User: The binder covers a largely helical face of its target, where hydrophobic patches lie among charged side chains. The target is a polymerase beta nucleotidyltransferase domain-containing protein from Chloroflexota, possibly just one domain of it.

Target sequence: MSRRIDWQKTIPIWEGNQKIIVAWAFGSAQDGVVREGGDLDTAVFTTTPLTFNEQLTLLGKLQAALQFEDVDLVILNEANPILRFEAVSGKRLFCRDLSAMAGFVSLTAREYEDEMAQWQMALQKYH

Starting binder, a 65-residue minibinder: MDYEEELSVLLELLEELIDNGEDKDVIKEVLSDFRNILRRFEEEPDSDVSPDFKEAYKKFIKIVN

This is the structural model for those sequences.
Amino acid sequence: MSRRIDWQKTIPIWEGNQKIIVAWAFGSAQDGVVREGGDLDTAVFTTTPLTFNEQLTLLGKLQAALQFEDVDLVILNEANPILRFEAVSGKRLFCRDLSAMAGFVSLTAREYEDEMAQWQMALQKYH
Amino acid sequence: MDYEEELSVLLELLEELIDNGEDKDVIKEVLSDFRNILRRFEEEPDSDVSPDFKEAYKKFIKIVN
Repeated sequence: MSRRIDWQKTIPIWEGNQKIIVAWAFGSAQDGVVREGGDLDTAVFTTTPLTFNEQLTLLGKLQAALQFEDVDLVILNEANPILRFEAVSGKRLFCRDLSAMAGFVSLTAREYEDEMAQWQMALQKYH
Repeated sequence: MDYEEELSVLLELLEELIDNGEDKDVIKEVLSDFRNILRRFEEEPDSDVSPDFKEAYKKFIKIVN
């Protein structure tokens, strides 16, 4: 059984936190449909890393707005390039600064390609 | 390698930057990354690079030059 959630309810949360430059929904529920036992995956690009308490506060607001408990929050500033690329390829929920977002997304694509090239080289050495 | 997904993400970004009248230096930086990824995709054996990406590059380079 699947459940429908409304990502638009998160917009005031992103907008109200000045550290958040961009927010995305990603993963299997990015279209607003979550399967039984599934999680809601969210990601943010921030001006500075969020403290543990800031992350907990943000997560609680998301859970309340979405009426959903199993919400994940990823801080992309320090995430590996594969996870970062998955997130920025998702559904953009909010953007405060288009130029800052552009630099981050472009860098992410570049780092993702470099990471995938390293994986390709490692696989070839095993064969 | 998912070159098509990378190029699609950057293509949408470039269109948005241009439509919003963002600084040419920002657009050039993203376009440089787009071009490098497009070139690597073209160099892959048996690649079937969509003409849409090549057409988009030609359009964007005119705008920033």

How do they fit together?

Model: The binder's first helix runs across the target's Phe85, Tyr112, Ala109, Val105, Ala102 and Leu98, while its second meets Ser99, Ser106, Arg110, Glu113 and Asp114. All structures and binding effects here come from computer models rather than measurement. Each candidate changes the binder and is compared with the reference, the best design so far.

User: Does D33Y leave the predicted affinity intact?

Model: No, predicted affinity drops sharply. Asp33, on the binder's second helix, hydrogen-bonds to the target's Ser106 and forms a salt bridge with Arg110. Tyrosine removes the charge and adds bulk, but the candidate has no reliable docked position, so the cause is uncertain.

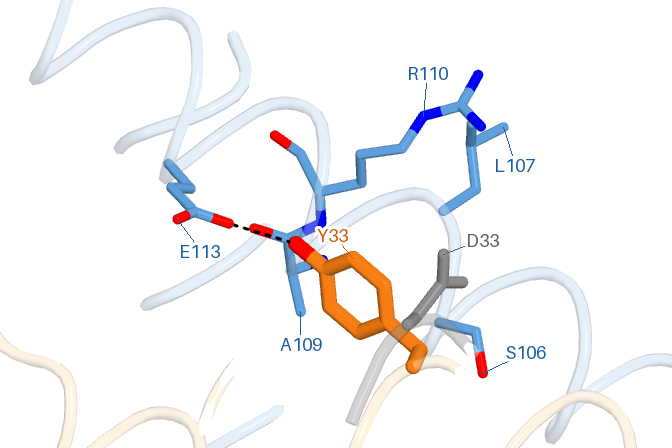
D33Y, with the old side chain in gray, the new one in orange, and target residues including Ser106 and Arg110 in blue. Each close-up shows one of several predicted models, with close polar atoms joined by dashes; the text follows the consensus of the predictions, so the two can differ.

User: Is the Y3H variant a stronger or weaker binder than the reference?

Model: Much stronger, by prediction, and it becomes the reference. Tyr3, early in the first helix, only rests against the target's Glu113. Histidine keeps that contact and adds a hydrogen bond, so its shorter ring probably places a donor better for the carboxylate. The binder's Ile37 also settles against Ala109 and Glu113.

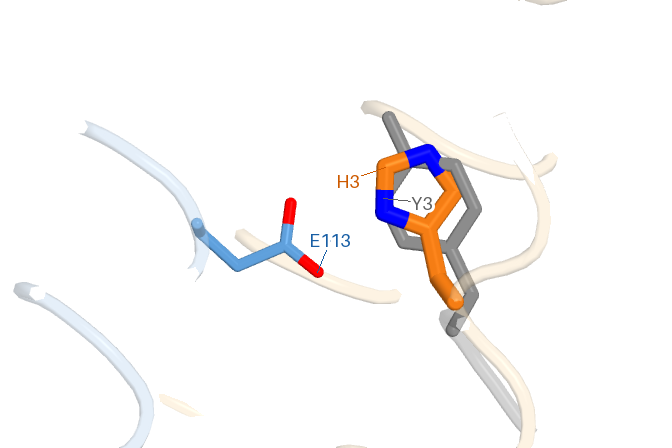
Y3H beside the target's Glu113.

User: Is M1H/V30T/D33Q/I37H a better binder than the reference?

Model: No, it is predicted to be far poorer. In the reference, Met1 touches the target's Met116, Val30 touches Ser106, and Ile37 lies on Ala109 and Glu113. Making these more polar while neutralizing Asp33 leaves no dependable model of the complex, and no single change can be blamed.

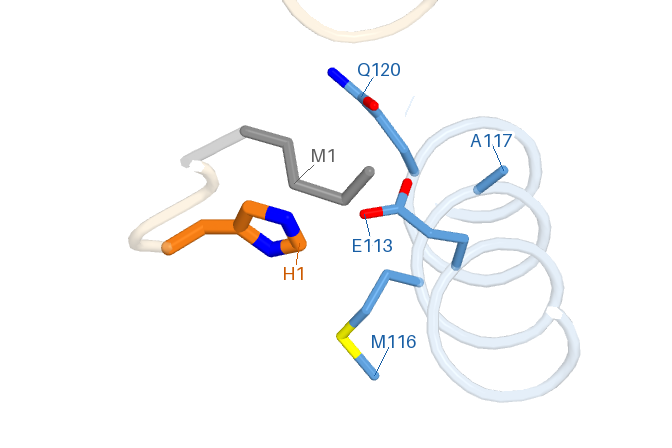
M1H laid onto the earlier design's pose, near the target's Glu113, Met116 and Ala117.

User: Evaluate I18V/V49K/A56S: better binder, worse binder, or equivalent?

Model: A far worse binder in the prediction. These positions, in the first helix, a loop and the third helix, make no lasting contact with the target before or after. Contacts do not explain the loss, though disturbing the binder's own fold might.

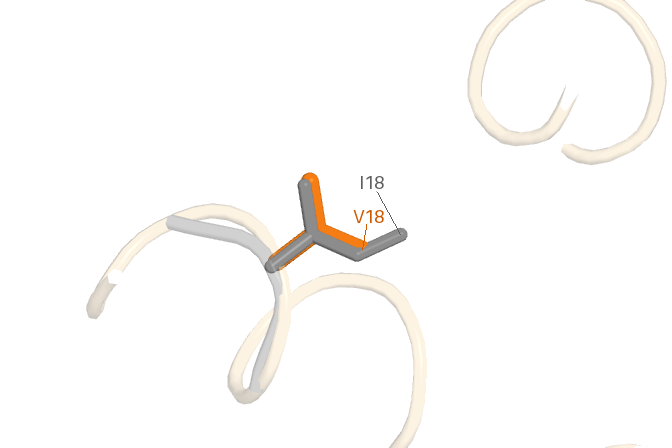
I18V, with no target residue close enough to draw.

User: Does predicted affinity survive M1I/E22D/V30I?

Model: No, it falls steeply. Ile1 still touches the target's Met116. The shorter Asp22, in the loop after the first helix, keeps the hydrogen bond to Ser99 but loses Leu98. Ile30 touches Ala102 instead of Ser106, and the binder's Ile37 leaves Ala109. Small packing losses may be adding up.

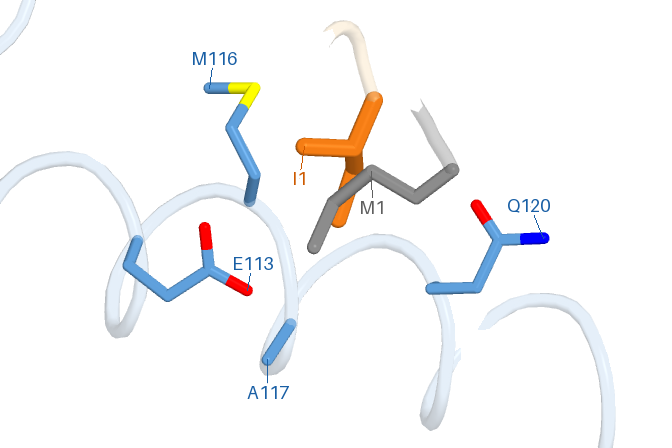
M1I near the target's Met116, Ala117 and Gln120.

User: Is D2P/E6A/E12D stronger or weaker than the reference?

Model: Stronger, the models predict, and all three changes carry forward. Pro2, which suits the start of a helix, lies against the target's Tyr112 and Met116, where Asp2 had no steady contact. Ala6 gives up most of Glu6's packing on Phe85 and Tyr112 but removes a negative charge near Glu113. The binder's Glu5 gains a hydrogen bond to Tyr112, while position 12 stays off the target. New packing and reduced repulsion could both contribute.

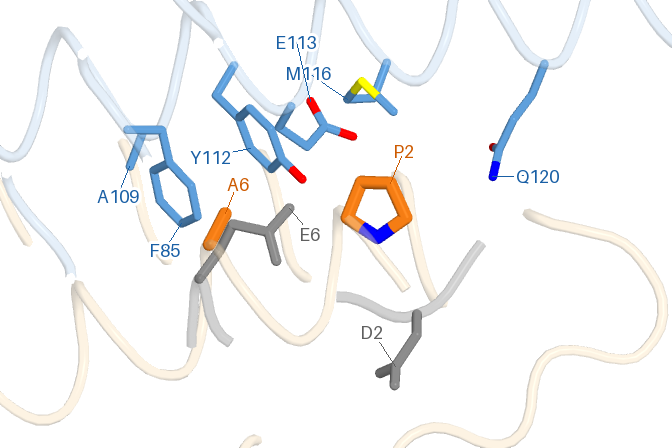
E6A and D2P near the target's Phe85, Tyr112, Glu113 and Met116.

User: Does H3Y/E5R/V26L make a better binder?

Model: No, a poorer one is predicted. Arg5 keeps its contacts with the target's Phe85 and Tyr112 and adds a salt bridge to Glu86, while Leu26 reaches Ala102 as well as Ser99. Tyr3, however, loses the hydrogen bond to Glu113. That reversal is the likeliest cause, given how much Y3H helps alone.

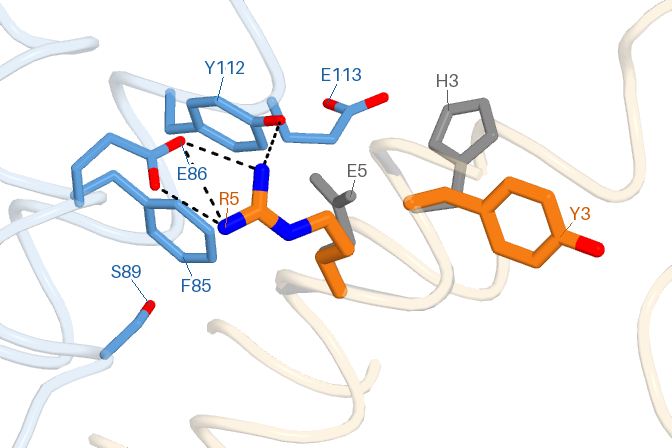
E5R and H3Y near the target's Phe85, Glu86, Tyr112 and Glu113.

User: How does E16T rate: better, worse, or equivalent?

Model: Equivalent in predicted binding, so the reference stays. Glu16, on the first helix, forms a salt bridge with the target's Arg92, which threonine only grazes. Some nearby packing on Leu98 and Met101 also goes. The bridge appears dispensable, perhaps because water competes well for such charges.

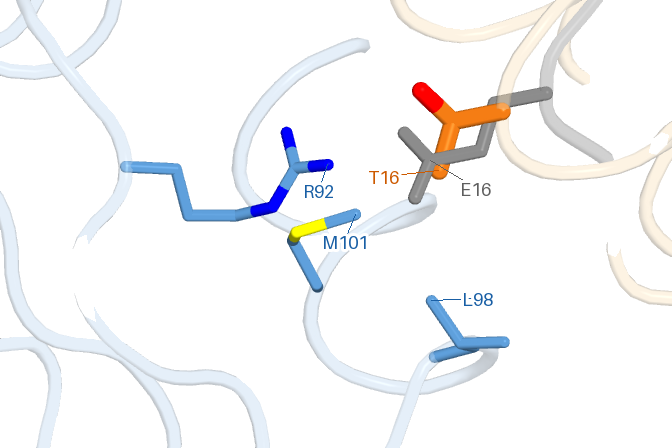
E16T near the target's Arg92, Leu98 and Met101.

User: Is predicted affinity preserved with E22P/D33Q/I37F/E44D?

Model: No, it drops a long way. Pro22 loses the target's Leu98 and Ser99, and Gln33 hydrogen-bonds to the Ser106 backbone without bridging to Arg110. Phe37 spreads over Ala109, Arg110 and Glu113, but the binder's His3 stops packing on Glu113. Asp44 loses a faint touch on Gln120. The extra aromatic contact does not rescue this combination.

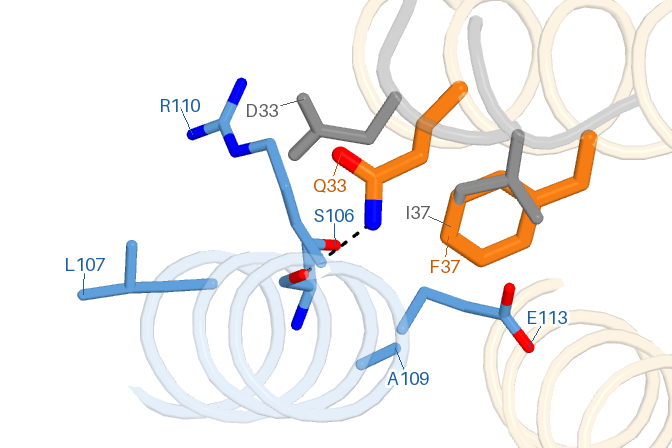
D33Q and I37F near the target's Ser106, Ala109, Arg110 and Glu113.

User: Stronger or weaker with E5N/E16T/I37S/K58E?

Model: Predicted to be stronger, making this the reference with all four changes. Asn5 keeps the contact with the target's Phe85 and the hydrogen bond to Tyr112, and now also lies against that tyrosine. Ser37 replaces hydrophobic contact with Glu113 by a hydrogen bond, a natural match for a carboxylate. Thr16 again gives up the Arg92 bridge, and position 58 is off the interface. Asn5 and Ser37 are plausible contributors, though neither is tested alone.

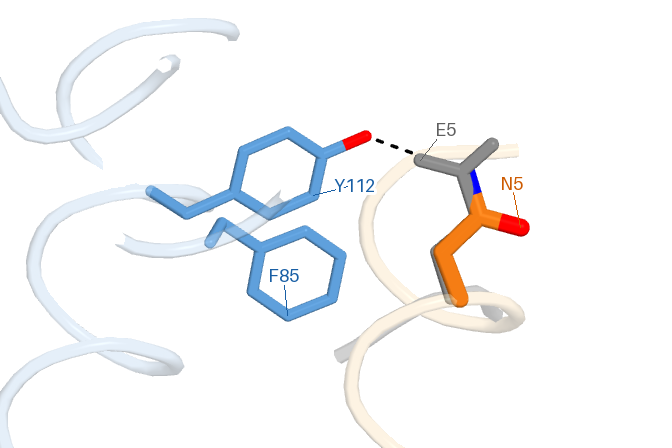
E5N beside the target's Phe85 and Tyr112.

User: Is the P2A/E22L/N36W/S37K version better than the reference?

Model: No, its predicted binding is much poorer. Ala2 retains the target's Tyr112 and Met116, Leu22 gains firmer contact with Leu98, and Trp36 finds no steady partner. Lys37 forms a salt bridge with Glu113, yet the binder's His3, Leu10 and Val26 lose packing on Glu113, Ser106 and Ser99, respectively. The longer lysine might crowd the site, but its effect is not isolated.

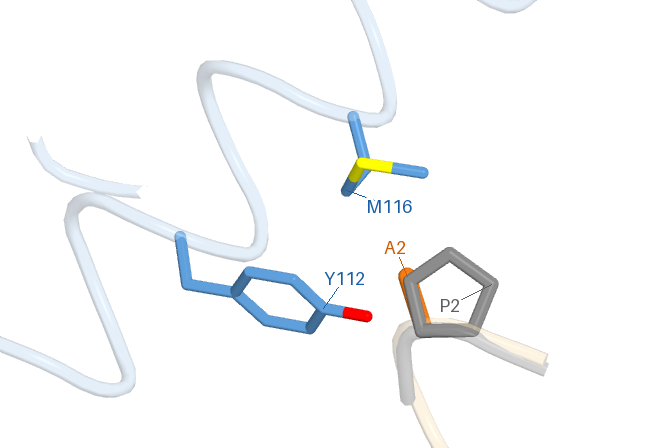
P2A beside the target's Tyr112 and Met116.

User: Evaluate R40K: better, worse, or equivalent?

Model: Equivalent, as modelled, and it is not kept. Arg40, on the second helix, forms a salt bridge with the target's Asp114, whereas lysine only brushes Glu113 and Asp114. A positive charge near these acids may be enough without a fixed pairing.

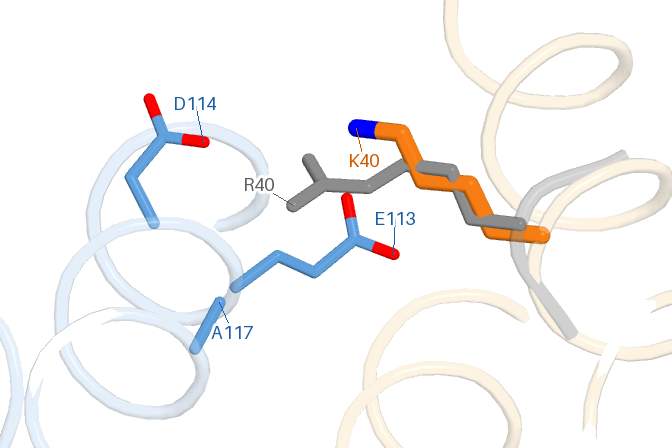
R40K near the target's Glu113, Asp114 and Ala117.

User: Does A6V/D33E/N36Y/S37A leave predicted affinity intact?

Model: No, it drops. Val6 contacts the target's Phe85 and Tyr112 instead of Glu113, while the binder's Pro2 and Asn5 lose Tyr112, suggesting that valine displaces them. Glu33 keeps the Arg110 bridge but loses the Ser106 hydrogen bond, and Ala37 cannot donate one to Glu113. Tyr36's new contact with Arg110 apparently fails to compensate.

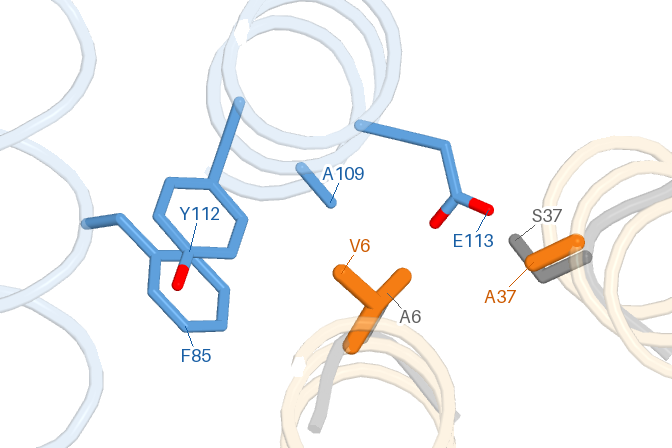
A6V and S37A near the target's Phe85, Tyr112 and Glu113.

User: Is H3K/A6W/T16W/N36W a stronger or weaker binder?

Model: Far weaker in the prediction. It replaces the histidine bonded to the target's Glu113 and puts tryptophan at the neighboring Ala6, at Thr16 near Arg92, and at the noncontacting Asn36. Crowding is plausible, but no trustworthy arrangement emerges to show it.

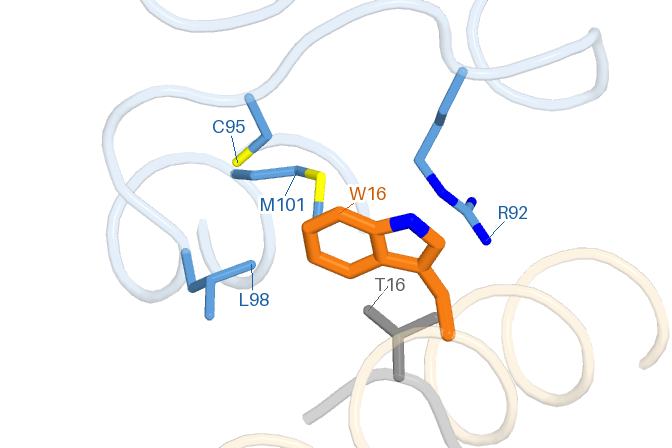
T16W near the target's Arg92, Leu98 and Met101.

User: Does E22M/R40K/N65S improve on the reference?

Model: No, it is expected to bind more poorly. Met22 lies against the target's Leu98 and Ser99, which Glu22 now barely reaches, but the binder's Val26 loses Ser99. Lys40 lacks the Asp114 bridge, and terminal position 65 makes no steady contact. Since R40K alone is neutral, suspicion falls on the other changes or the combination.

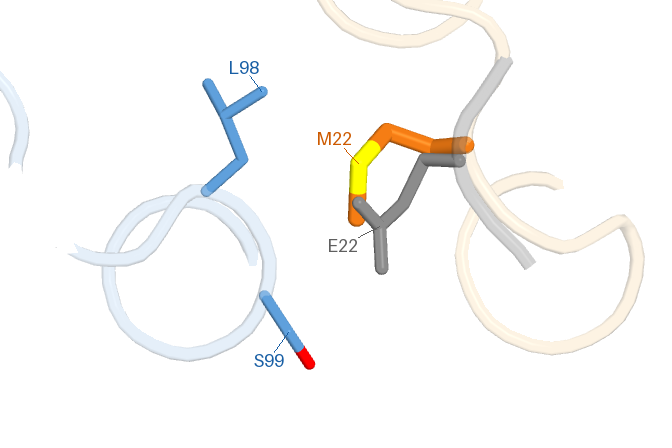
E22M beside the target's Leu98 and Ser99.

User: Is D33F better, worse, or equivalent?

Model: Equivalent by prediction, so Asp33 stays. Phenylalanine trades the hydrogen bond and salt bridge for packing against the same target residues, Ser106 and Arg110, and aromatic rings can pair well with arginine. Lost charge and added bulk therefore cannot fully explain D33Y. Its hydroxyl, or the different binder around it, may matter.

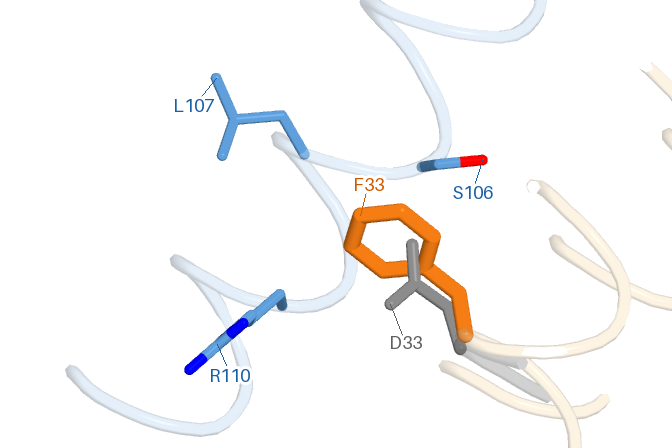
D33F near the target's Ser106, Leu107 and Arg110.

User: Does predicted affinity hold up with V9Y?

Model: No, it falls sharply. Val9, in the middle of the first helix, fits against the target's Phe85 and Ser89. Tyrosine keeps both, adds Val88 and Val105, and hydrogen-bonds to the Val88 backbone. Those contacts alone do not explain the loss; the ring may be too large to sit there comfortably.

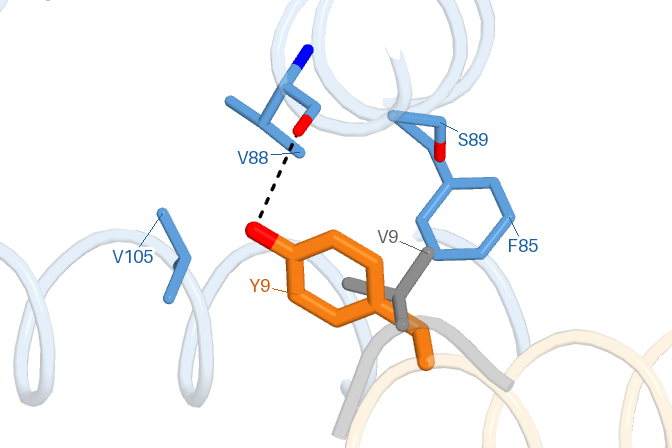
V9Y among the target's Phe85, Val88, Ser89 and Val105.

User: Is A6E/D12S/L13M/N36A stronger or weaker than the reference?

Model: Much weaker, according to the models, with no convincing bound arrangement. Glu6 restores a negative charge where alanine touches the target's Glu113, and flexible methionine replaces the leucine seated on Ala102 and Val105. Either could hurt. Asp12 only skims Arg92 in the reference, and Asn36 has no steady partner.

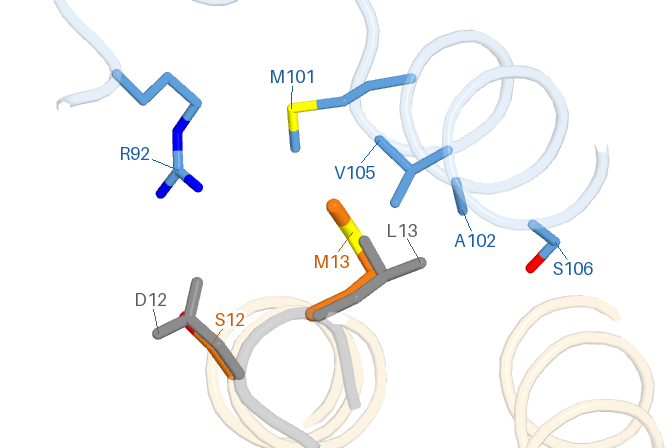
L13M and D12S near the target's Arg92, Ala102 and Val105.

User: Is L10N/V26A/V30A/R40E a better binder?

Model: No, it is predicted to be far poorer. Asn10 scarcely reaches the target's Ser106 and Ala109, which leucine covers. Ala26 loses Ser99, and Ala30 loses light contact with Ala102 and Ser106. Glu40 replaces the Asp114 bridge with a negative charge near Glu113. Lost packing and repulsion probably act together.

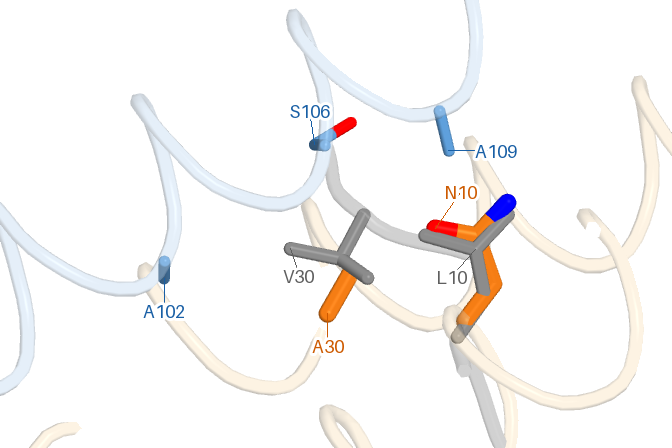
L10N and V30A near the target's Ala102, Ser106 and Ala109.

User: Which design is best overall, and what does this target want?

Model: The best carries D2P/Y3H/E5N/E6A/E12D/E16T/I37S/K58E. Its modelled interface is confident, and its predicted binding is far better than the start's.

Final binder: MPHENALSVLLDLLETLIDNGEDKDVIKEVLSDFRNSLRRFEEEPDSDVSPDFKEAYEKFIKIVN

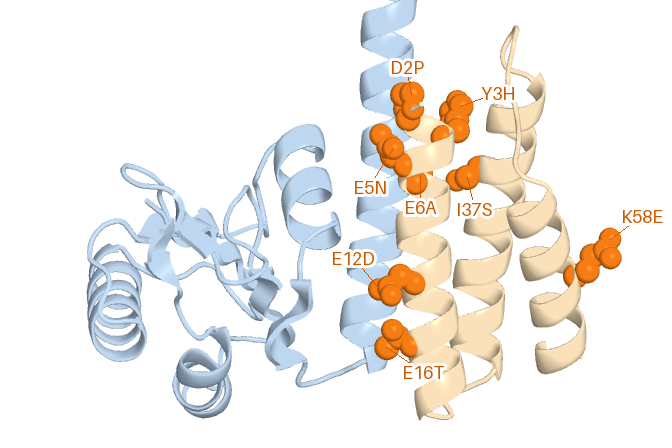
The final complex, with the target in pale blue, the binder in pale orange, and side chains that differ from the start as orange spheres.

The predictions favor a first helix with moderately sized hydrophobic side chains: Val9 on the target's Phe85 and Ser89, Leu10 on Ser106 and Ala109, Leu13 on Ala102 and Val105, and Leu17 on Leu98 and Ala102. The binder's Asn20 and Val26 cover Leu98 and Ser99, while Pro2 and Asn5 engage Tyr112.

Around the target's Glu113, they favor compact hydrogen-bond donors at binder positions 3 and 37, a small uncharged residue at 6, and a positive charge at 40. His3 has the clearest support, since the others are judged largely in combinations. Position 33 accepts aspartate or phenylalanine against Ser106 and Arg110, and position 16 needs no salt bridge.

The predictions argue against tyrosine at 9 or, in the starting binder, at 33. Less directly, they discourage acids near Glu113, thinning the hydrophobic contacts, and adding bulk merely to touch more of the target.